The binder covers a surface of a bacterial YCII-related domain-containing protein made of a charged helical stretch, neighbouring strands and the loops around them. It is an antibody Fv, with one heavy-chain and one light-chain variable domain.

Target sequence: MPKFVTIGYGDQEGYDRTPAAIRNAAHAHDAKLRKDGVLMGVAGKPIQVRNHEAARVETTPGPFMRSPLPVAGFAIIEAADMAEAIAMVSQTPCAVAHGVVEVWPLEQP

Starting design: VH: QVQLQQPGAELVKPGASVKLSCKASGYIFTLWSIHWVKQRPGRGLEWIGRISGNSGVTKYNEKFKSKATLTVDKPSSTAYMQLSSLTSEDSAVYYCARIDGLLNPGIQYWGQGTTLTVSS VL: QAVVTQESALTTSPGETVTLTCRSSTGAITDDDEVNWVQEKPDHLFTGLIGGTTNRVPGVPARFSGSLIGDKAALTITGAQTEDEAIYFCALFVDETWVFGGGTKLTVL

Folding the sequences together gives this model.
């Protein structure tokens, strides 16, 4: 079954502006996904790593990509196609609470 | 470890202003909001407002709109609350808190509180 | 303007079950609402117990549970212990704000 990597962008302010009923439904949806074994997690603090030409490992705190909203979380989901993947993520907290979810097909080389 | 660090005490005169600080560590400051809460003996807790660590957008309890001003400094991961035109009614313990919801509903992290005394 | 009302004081004994309640002046508290419970112990020590009305915070003892009972939110301590002597606040999410109850002083004798 095809896999998709999802990247949730959002902040607490967007969540705080969202009606409680909508937030509660989103968390119930996430709980169902976790119960079904979906790998999902909260984003920790990122570190950039460089080791150009294998010469020396260098690190820089913070994300490499820039966005108006911080990365809040990640998941790896299984869906028959992109349409099903979109339907699954459209009900998550970042999607409903003034955030964004990017859905990336996880392709095999 | 998530920590919210506040000064233990502030002593100020009536009519002055004070700026209370809340230094955050152990988490991604821009993901979360900081809430401010007032506690006076025998009067429970009063929610003052919140401010986004990302955008600086605020929401205030109407009771405190003319009293409190919330700001953030992203580089230092510090939230501030300025209280103006201080009176004895402003003497209280003031907490900053991170109240989770987006990712982990129910988790809360509280500072130890700053005891503000307004006295001549 | 929502007013959140709690019992001012309750007394229980070790091993007993005690229920604290949280009522809104604006109507029944339902699945469409969000209530948090927080414990205050001496020297301003605040610990979150319950979020989203029913979700026990990880690390909180299993004797603490949150529920809806009739038109109120409730915090139940099943098998109270002497260390549970504290002040318990509920907070109701209202229109992007939080409204705290007056707090319940629980005495365990």
């Amino acid at each position: 079954m095809p896999k998709f990597v999802t990247i949730g962008y959002g902040d607490q302010e967007g969540y705080d502006r969202t009606p409680a009923a909508i937030r509660n439904a989103a968390h119930a949806h996430d709980a169902k996904l976790r119960k079904d074994g979906v790998l999902m997690g909260v984003a920790g603090k990122p570190i950039q790593v460089r080791n150009h030409e294998a010469a020396r490992v260098e690190t820089t705190p913070g994300p490499f990509m820039r966005s108006p909203l911080p990365v809040a979380g990640f998941a790896i989901i299984e869906a028959a196609d992109m349409a099903e993947a979109i339907a699954m993520v459209s009900q998550t907290p970042c999607a409903v609470a003034h955030g964004v979810v990017e859905v990336w097909p996880l392709e095999q080389p | 470890q998530v920590q919210l660090q506040q000064p233990g005490a502030e002593l100020v005169k009536p009519g002055a202003s004070v700026k209370l600080s809340c230094k955050a560590s152990g988490y991604i400051f821009t993901l979360w909001s900081i809430h401010w809460v007032k506690q006076r003996p025998g009067r429970g807790l009063e929610w003052i407002g919140r401010i986004s660590g990302n955008s600086g957008v605020t929401k205030y309890n109407e009771k405190f709109k003319s009293k409190a001003t919330l700001t953030v400094d992203k580089p230092s991961s510090t939230a501030y609350m300025q209280l103006s035109s201080l009176t004895s009614e402003d003497s209280a313990v003031y907490y900053c808190a991170r109240i989770d919801g987006l990712l982990n509903p129910g988790i809360q992290y509280w500072g130890q509180g700053t005891t503000l005394t307004v006295s001549s | 303007q929502a007013v959140v009302t709690q019992e001012s004081a309750l007394t229980t004994s070790p091993g007993e079950t005690v229920t604290l309640t949280c009522r809104s002046s604006t109507g029944a508290i339902t699945d469409d609402d969000e209530v948090n419970w927080v414990q205050e112990k001496p020297d301003h020590l605040f610990t979150g117990l319950i979020g989203g009305t029913t979700n026990r915070v990880p690390g909180v003892p299993a004797r603490f549970s949150g529920s809806l009972i009739g038109d109120k939110a409730a915090l139940t301590i099943t098998g109270a212990q002497t260390e549970d002597e504290a002040i318990y606040f509920c907070a109701l999410f209202v229109d992007e704000t939080w409204v705290f109850g007056g707090g319940t002083k629980l005495t365990v004798l």

Numbering runs sequentially along each chain, and residues without a chain label belong to the target. Every structure and change in binding here is computed, not measured.

At the start, the heavy-chain loops surround target Asp11 to Asp16 and reach Val42, Lys45 and Ala72, while the light-chain loops lie along Arg17 to Asn24. Each trial modifies the working design, the best so far, and is compared with it.

The first trial is heavy-chain Tyr27Gln, in CDR-H1, where the tyrosine only grazes target Lys45. The mutation is predicted to render the binder neither more nor less potent, so the starting design stays. Glutamine grazes the same lysine, suggesting that the ring contributes little.

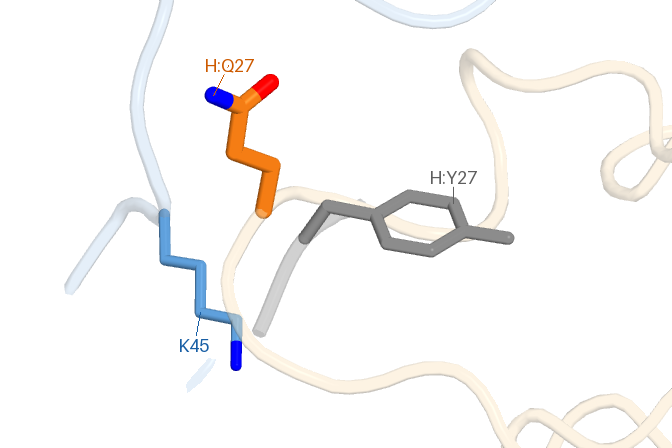
Heavy-chain Tyr27Gln beside target Lys45, with the old side chain gray, the new one orange and target residues blue. These views use one predicted model apiece and draw its polar contacts as dashes; the text goes by what most predictions agree on, which may be fewer bonds.

Heavy-chain Asp100Tyr replaces a CDR-H3 aspartate that brushes target Gln12. For predicted binding, it is neutral and is not kept. Tyrosine rests against Val42, but heavy-chain Trp32 loses its packing on Gln12, so gain and loss may cancel.

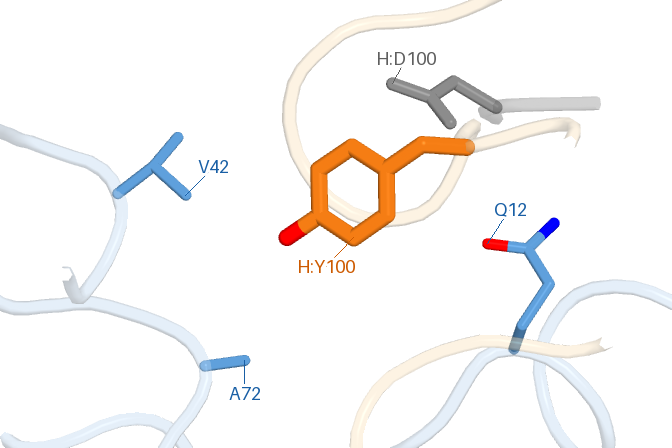
Heavy-chain Asp100Tyr with target Gln12, Val42 and Ala72.

Light-chain Asp33Glu lengthens a CDR-L1 residue whose backbone hydrogen-bonds to target Asn24. Where it is made, modelled affinity is preserved, and the working design stands. Glutamate keeps both the charge and the backbone bond, which probably explains the tolerance.

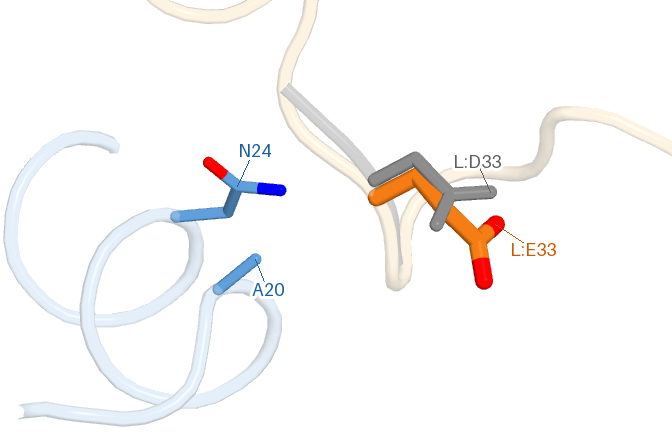
Light-chain Asp33Glu with target Ala20 and Asn24.

Heavy-chain Tyr27His returns to the tyrosine at the fringe of target Lys45. It leaves the binder about as potent in prediction and is set aside. Histidine also just brushes the lysine, consistent with a peripheral position.

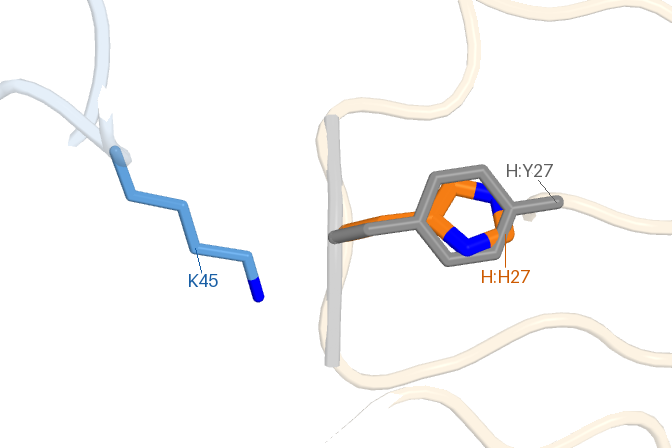
Heavy-chain Tyr27His beside target Lys45.

The next trial pairs heavy-chain Asp100Ser with light-chain Glu34Val. The aspartate skims target Gln12, and the glutamate forms a salt bridge with Arg23. For predicted binding, the pair is severely detrimental and is dropped. No reliable bound arrangement emerges. Valine cannot pair with arginine's charge, a plausible cause, though neither mutation is isolated.

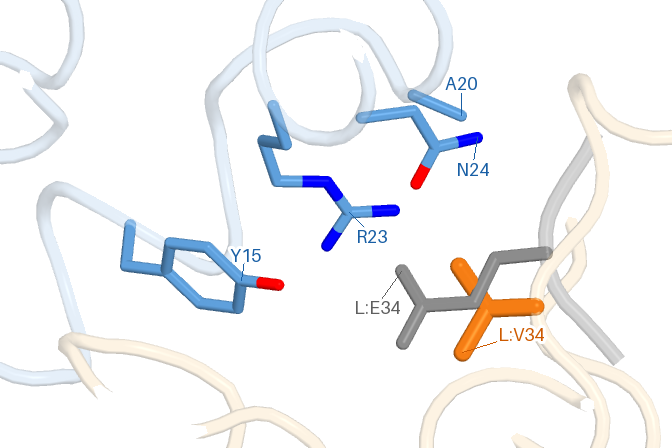
Light-chain Glu34Val with target Tyr15, Ala20, Arg23 and Asn24.

Heavy-chain Tyr27Leu comes with heavy-chain Ser52Tyr, changing the residue near target Lys45 and a CDR-H2 serine lying against Glu13. Where both are made, computed affinity holds steady, and neither is retained. Leucine stays marginal. The new tyrosine contacts Gln12, Glu13 and Asp16 and hydrogen-bonds to the last, but heavy-chain Arg50 loses its salt bridge to Asp16. One partner seems to replace another.

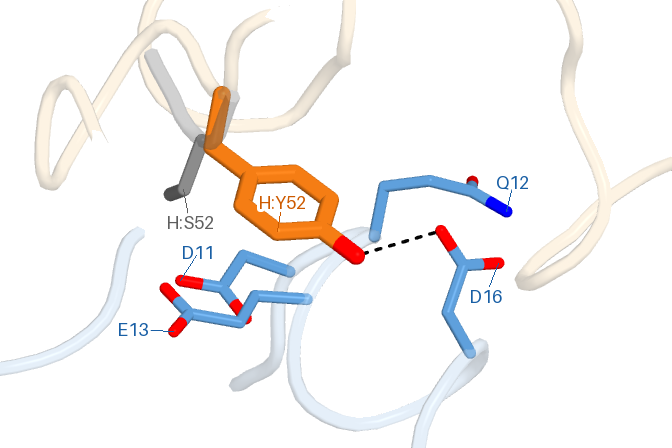
Heavy-chain Ser52Tyr with target Asp11, Gln12, Glu13 and Asp16.

Heavy-chain Leu103Phe alters a CDR-H3 leucine that sits on target Val42 and Ala72. It renders the binder more potent in prediction and enters the working design. Phenylalanine touches the same residues, and heavy-chain Leu31 gains contact with Asp11. The broader ring probably covers this nonpolar strand surface more fully.

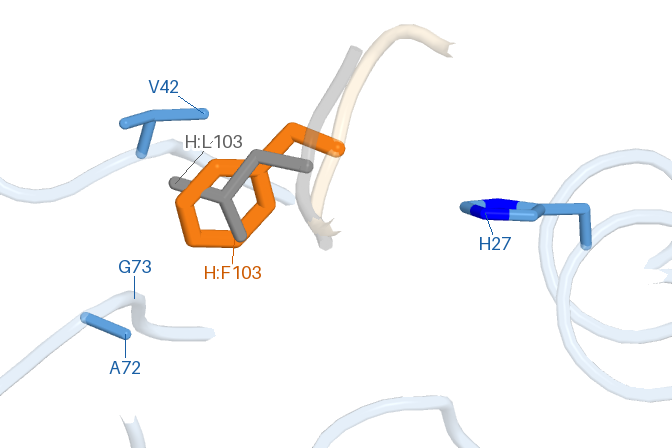
Heavy-chain Leu103Phe with target His27, Val42, Ala72 and Gly73.

Heavy-chain Leu102Phe is tried with light-chain Glu96Gln. The leucine packs against target Asp11 and Tyr15, with a backbone hydrogen bond to Gln12, while the CDR-L3 glutamate touches Arg17. For modelled binding, the pair is neutral and is left behind. Phenylalanine additionally reaches Gly10, Ala72, Pro93 and Cys94, and glutamine still touches Arg17. The extra packing may add little, or the lost charge may offset it.

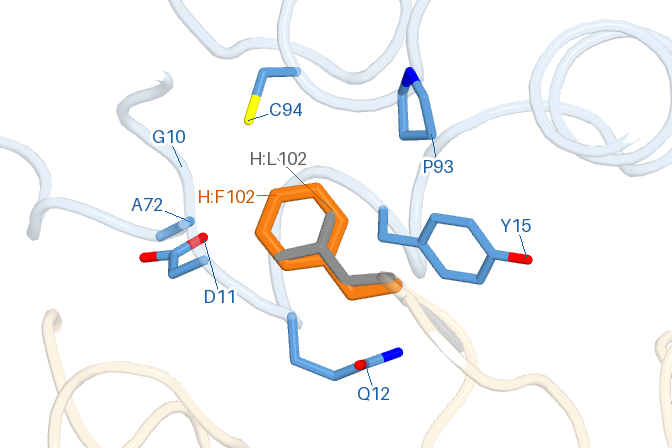
Heavy-chain Leu102Phe with target Gly10, Asp11, Gln12, Tyr15, Ala72, Pro93 and Cys94.

Heavy-chain Arg50Thr and light-chain Phe93Leu change the arginine bridging to target Asp16 and the ring lying on Arg23. Where they are made, predicted affinity falls steeply, so both are discarded. Threonine finds no lasting contact, leucine scarcely reaches Arg23, and light-chain Asp32 and Asp33 lose their backbone bonds to Ala21 and Asn24. Shortening both side chains apparently loosens the hold on the helical stretch, though their shares are unknown.

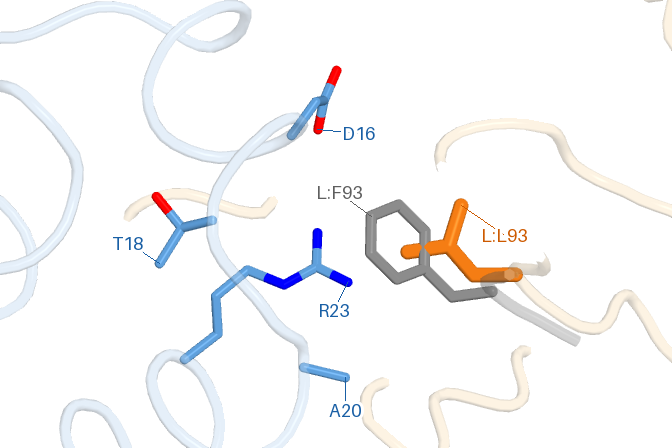
Light-chain Phe93Leu with target Asp16, Thr18, Ala20 and Arg23.

Heavy-chain Ile28Thr, at a CDR-H1 residue resting on target Lys45, accompanies heavy-chain Leu102Phe, at the leucine against Asp11 and Tyr15. Together they are expected to render the binder neither more nor less potent, and the working design is unchanged. Threonine only skims Gly44 and Lys45, while phenylalanine spreads as before. Packing lost at one site could balance packing gained at the other.

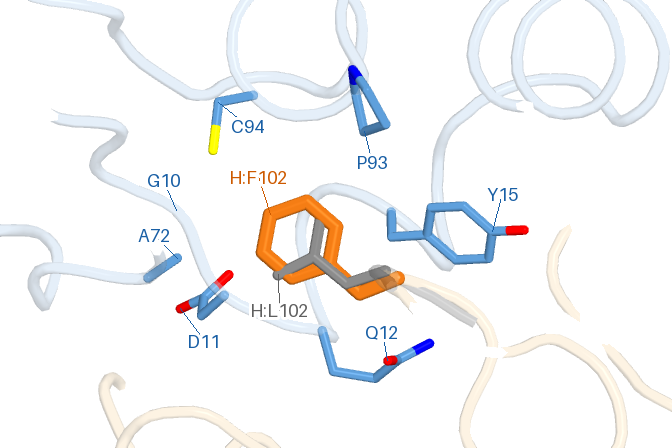
Heavy-chain Leu102Phe among target Gly10, Asp11, Gln12, Tyr15, Ala72, Pro93 and Cys94.

Heavy-chain Ser52Lys and light-chain Asp33Asn replace the serine on target Glu13 and the aspartate whose backbone bonds to Asn24. For computed binding, the combination is strongly detrimental and is rejected. The complex has no dependable modelled pose, so contacts cannot explain the loss. Lysine might seem suited to this acidic patch, but nearby opposite charges do not guarantee a fit.

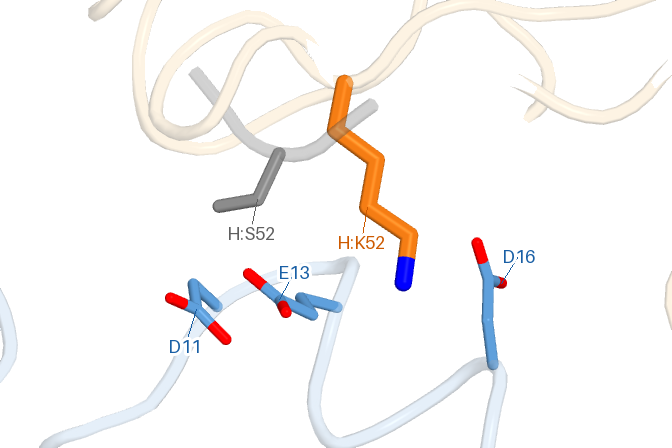
Heavy-chain Ser52Lys with target Asp11, Glu13 and Asp16.

Light-chain Glu34Met and light-chain Phe93Tyr both alter partners of target Arg23, one a salt bridge and the other a packing ring. Where both are made, predicted affinity slips, and they are not kept. Methionine lies against Arg23, while tyrosine hydrogen-bonds to it and to the backbone of Asp16 and Thr18. These bonds may not repay the missing charge pair, a reading that also fits the earlier valine.

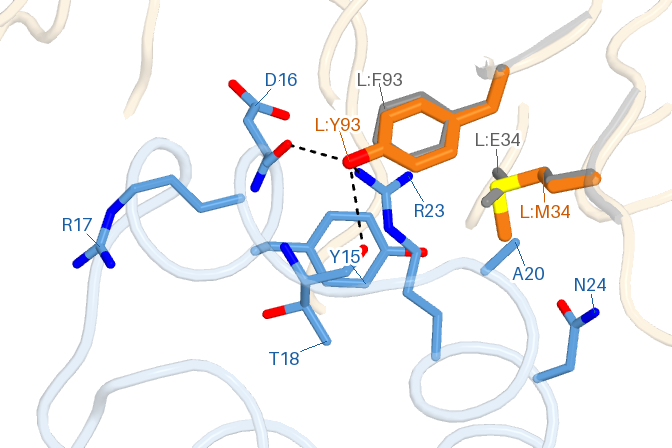
Light-chain Phe93Tyr and Glu34Met with target Tyr15, Asp16, Arg17, Thr18, Ala20, Arg23 and Asn24.

Heavy-chain Ile28Tyr is combined with heavy-chain Asn104Asp. The isoleucine contacts target Lys45, and the CDR-H3 asparagine has no steady partner. The pair renders the binder more potent in prediction, and both join the working design. Tyrosine lies along Ala43, Gly44, Lys45, Pro46 and Pro70, while aspartate forms a salt bridge with Arg34. A flat ring suits glycine- and proline-rich loops, and an acid suits arginine, so either or both could be responsible.

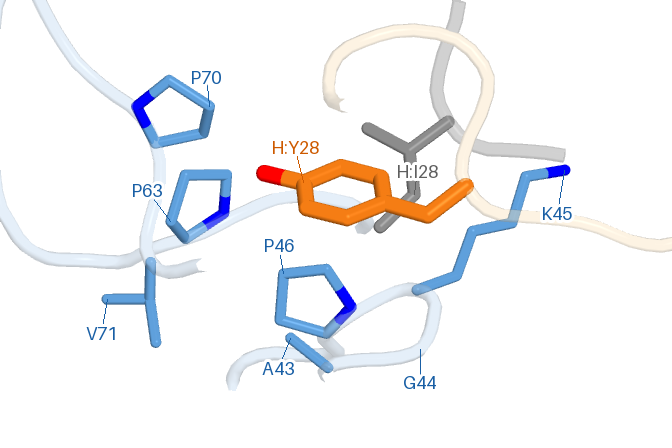
Heavy-chain Ile28Tyr with target Ala43, Gly44, Lys45, Pro46, Pro63, Pro70 and Val71.

Heavy-chain Asp100Gln and light-chain Asp33Ala replace the aspartates that graze target Gln12 and bond to Asn24, respectively. For modelled binding, they are detrimental and are dropped. Glutamine packs against Tyr15, but alanine loses the backbone bond, and salt bridges from heavy-chain Arg50 to Glu13 and heavy-chain Asp104 to Arg34 disappear. Such scattered losses suggest that the loops shift.

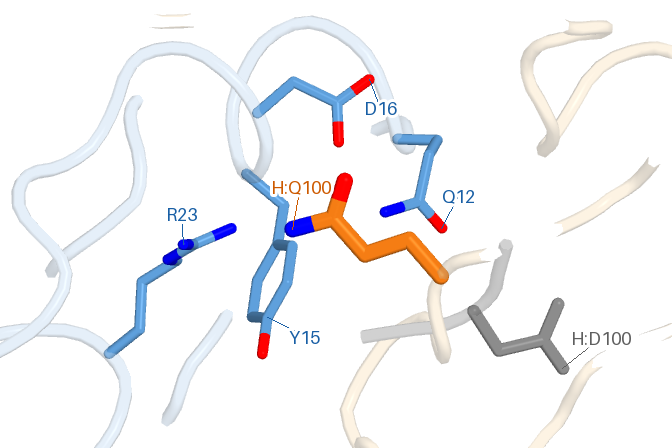
Heavy-chain Asp100Gln with target Gln12, Tyr15, Asp16 and Arg23.

Light-chain Asp33Gly alone removes the side chain from the residue bonded to target Asn24. Where it is made, computed affinity declines, so the aspartate stays. Glycine keeps its own backbone bond, but light-chain Asp31 and Asp32 lose theirs to Asn24 and Ala21. The side chain probably helps shape CDR-L1, a job glutamate can apparently also do.

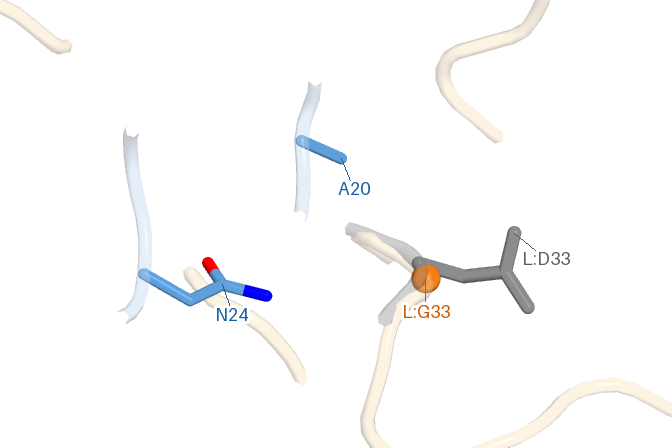
Light-chain Asp33Gly with target Ala20 and Asn24.

Heavy-chain Gly101Asp is paired with heavy-chain Leu102Phe. The glycine backbone hydrogen-bonds to target Gln12, Tyr15 and His27, while the leucine touches Asp11 and bonds through its backbone to Gln12. The pair is predicted to render the binder more potent and is adopted. Aspartate only grazes the glycine's former partners, while phenylalanine keeps the backbone bond and packs against Gln12, Tyr15 and Ala72. Heavy-chain Phe103 gains a backbone bond to Arg34 and heavy-chain Trp32 reaches Val42, although heavy-chain Asp100 approaches the like-charged Asp16. CDR-H3 may settle differently, but neither mutation can be credited alone.

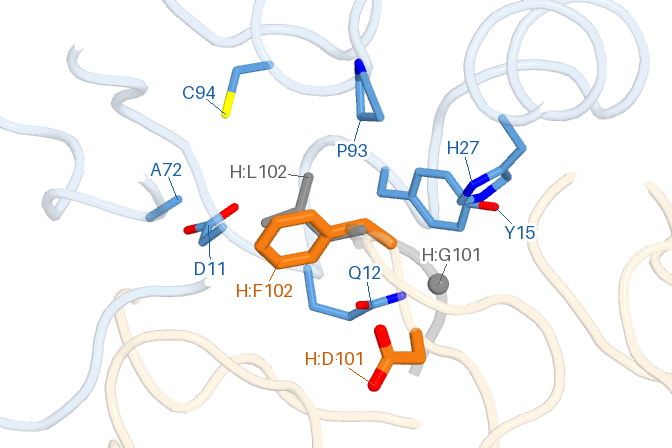
Heavy-chain Leu102Phe and Gly101Asp with target Asp11, Gln12, Tyr15, His27, Ala72, Pro93 and Cys94.

This working design is the best overall, carrying heavy-chain Ile28Tyr, Gly101Asp, Leu102Phe, Leu103Phe and Asn104Asp with the original light chain. Its predicted binding is far better than at the start, and its interface is modelled with confidence.

Final design: VH: QVQLQQPGAELVKPGASVKLSCKASGYYFTLWSIHWVKQRPGRGLEWIGRISGNSGVTKYNEKFKSKATLTVDKPSSTAYMQLSSLTSEDSAVYYCARIDDFFDPGIQYWGQGTTLTVSS VL: QAVVTQESALTTSPGETVTLTCRSSTGAITDDDEVNWVQEKPDHLFTGLIGGTTNRVPGVPARFSGSLIGDKAALTITGAQTEDEAIYFCALFVDETWVFGGGTKLTVL

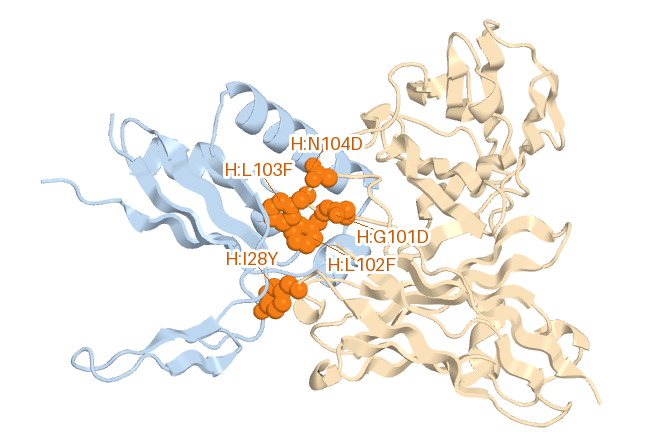
The whole final complex, with the target pale blue, the binder pale orange and side chains that differ from the start as orange spheres.

Against this target, the predictions favor aromatic packing supported by matched charges. The clearest case is heavy-chain Phe103 over target Val42. Heavy-chain Tyr28 along the Ala43 to Pro46 loop is favored together with heavy-chain Asp104 facing Arg34, and heavy-chain Phe102 against Tyr15 and Ala72 shows a gain only when introduced with heavy-chain Asp101.

Along the helical stretch, they favor keeping heavy-chain Arg50 opposite Asp16, light-chain Glu34 and Phe93 against Arg23, and an acid at light-chain position 33, where the loop backbone meets Ala21 and Asn24. Heavy-chain position 27 tolerates varied side chains. The predictions argue against glycine at light-chain position 33 and, on evidence from paired mutations, against uncharged residues at light-chain position 34, shortening heavy-chain Arg50 and light-chain Phe93 together, or combining heavy-chain Lys52 with light-chain Asn33.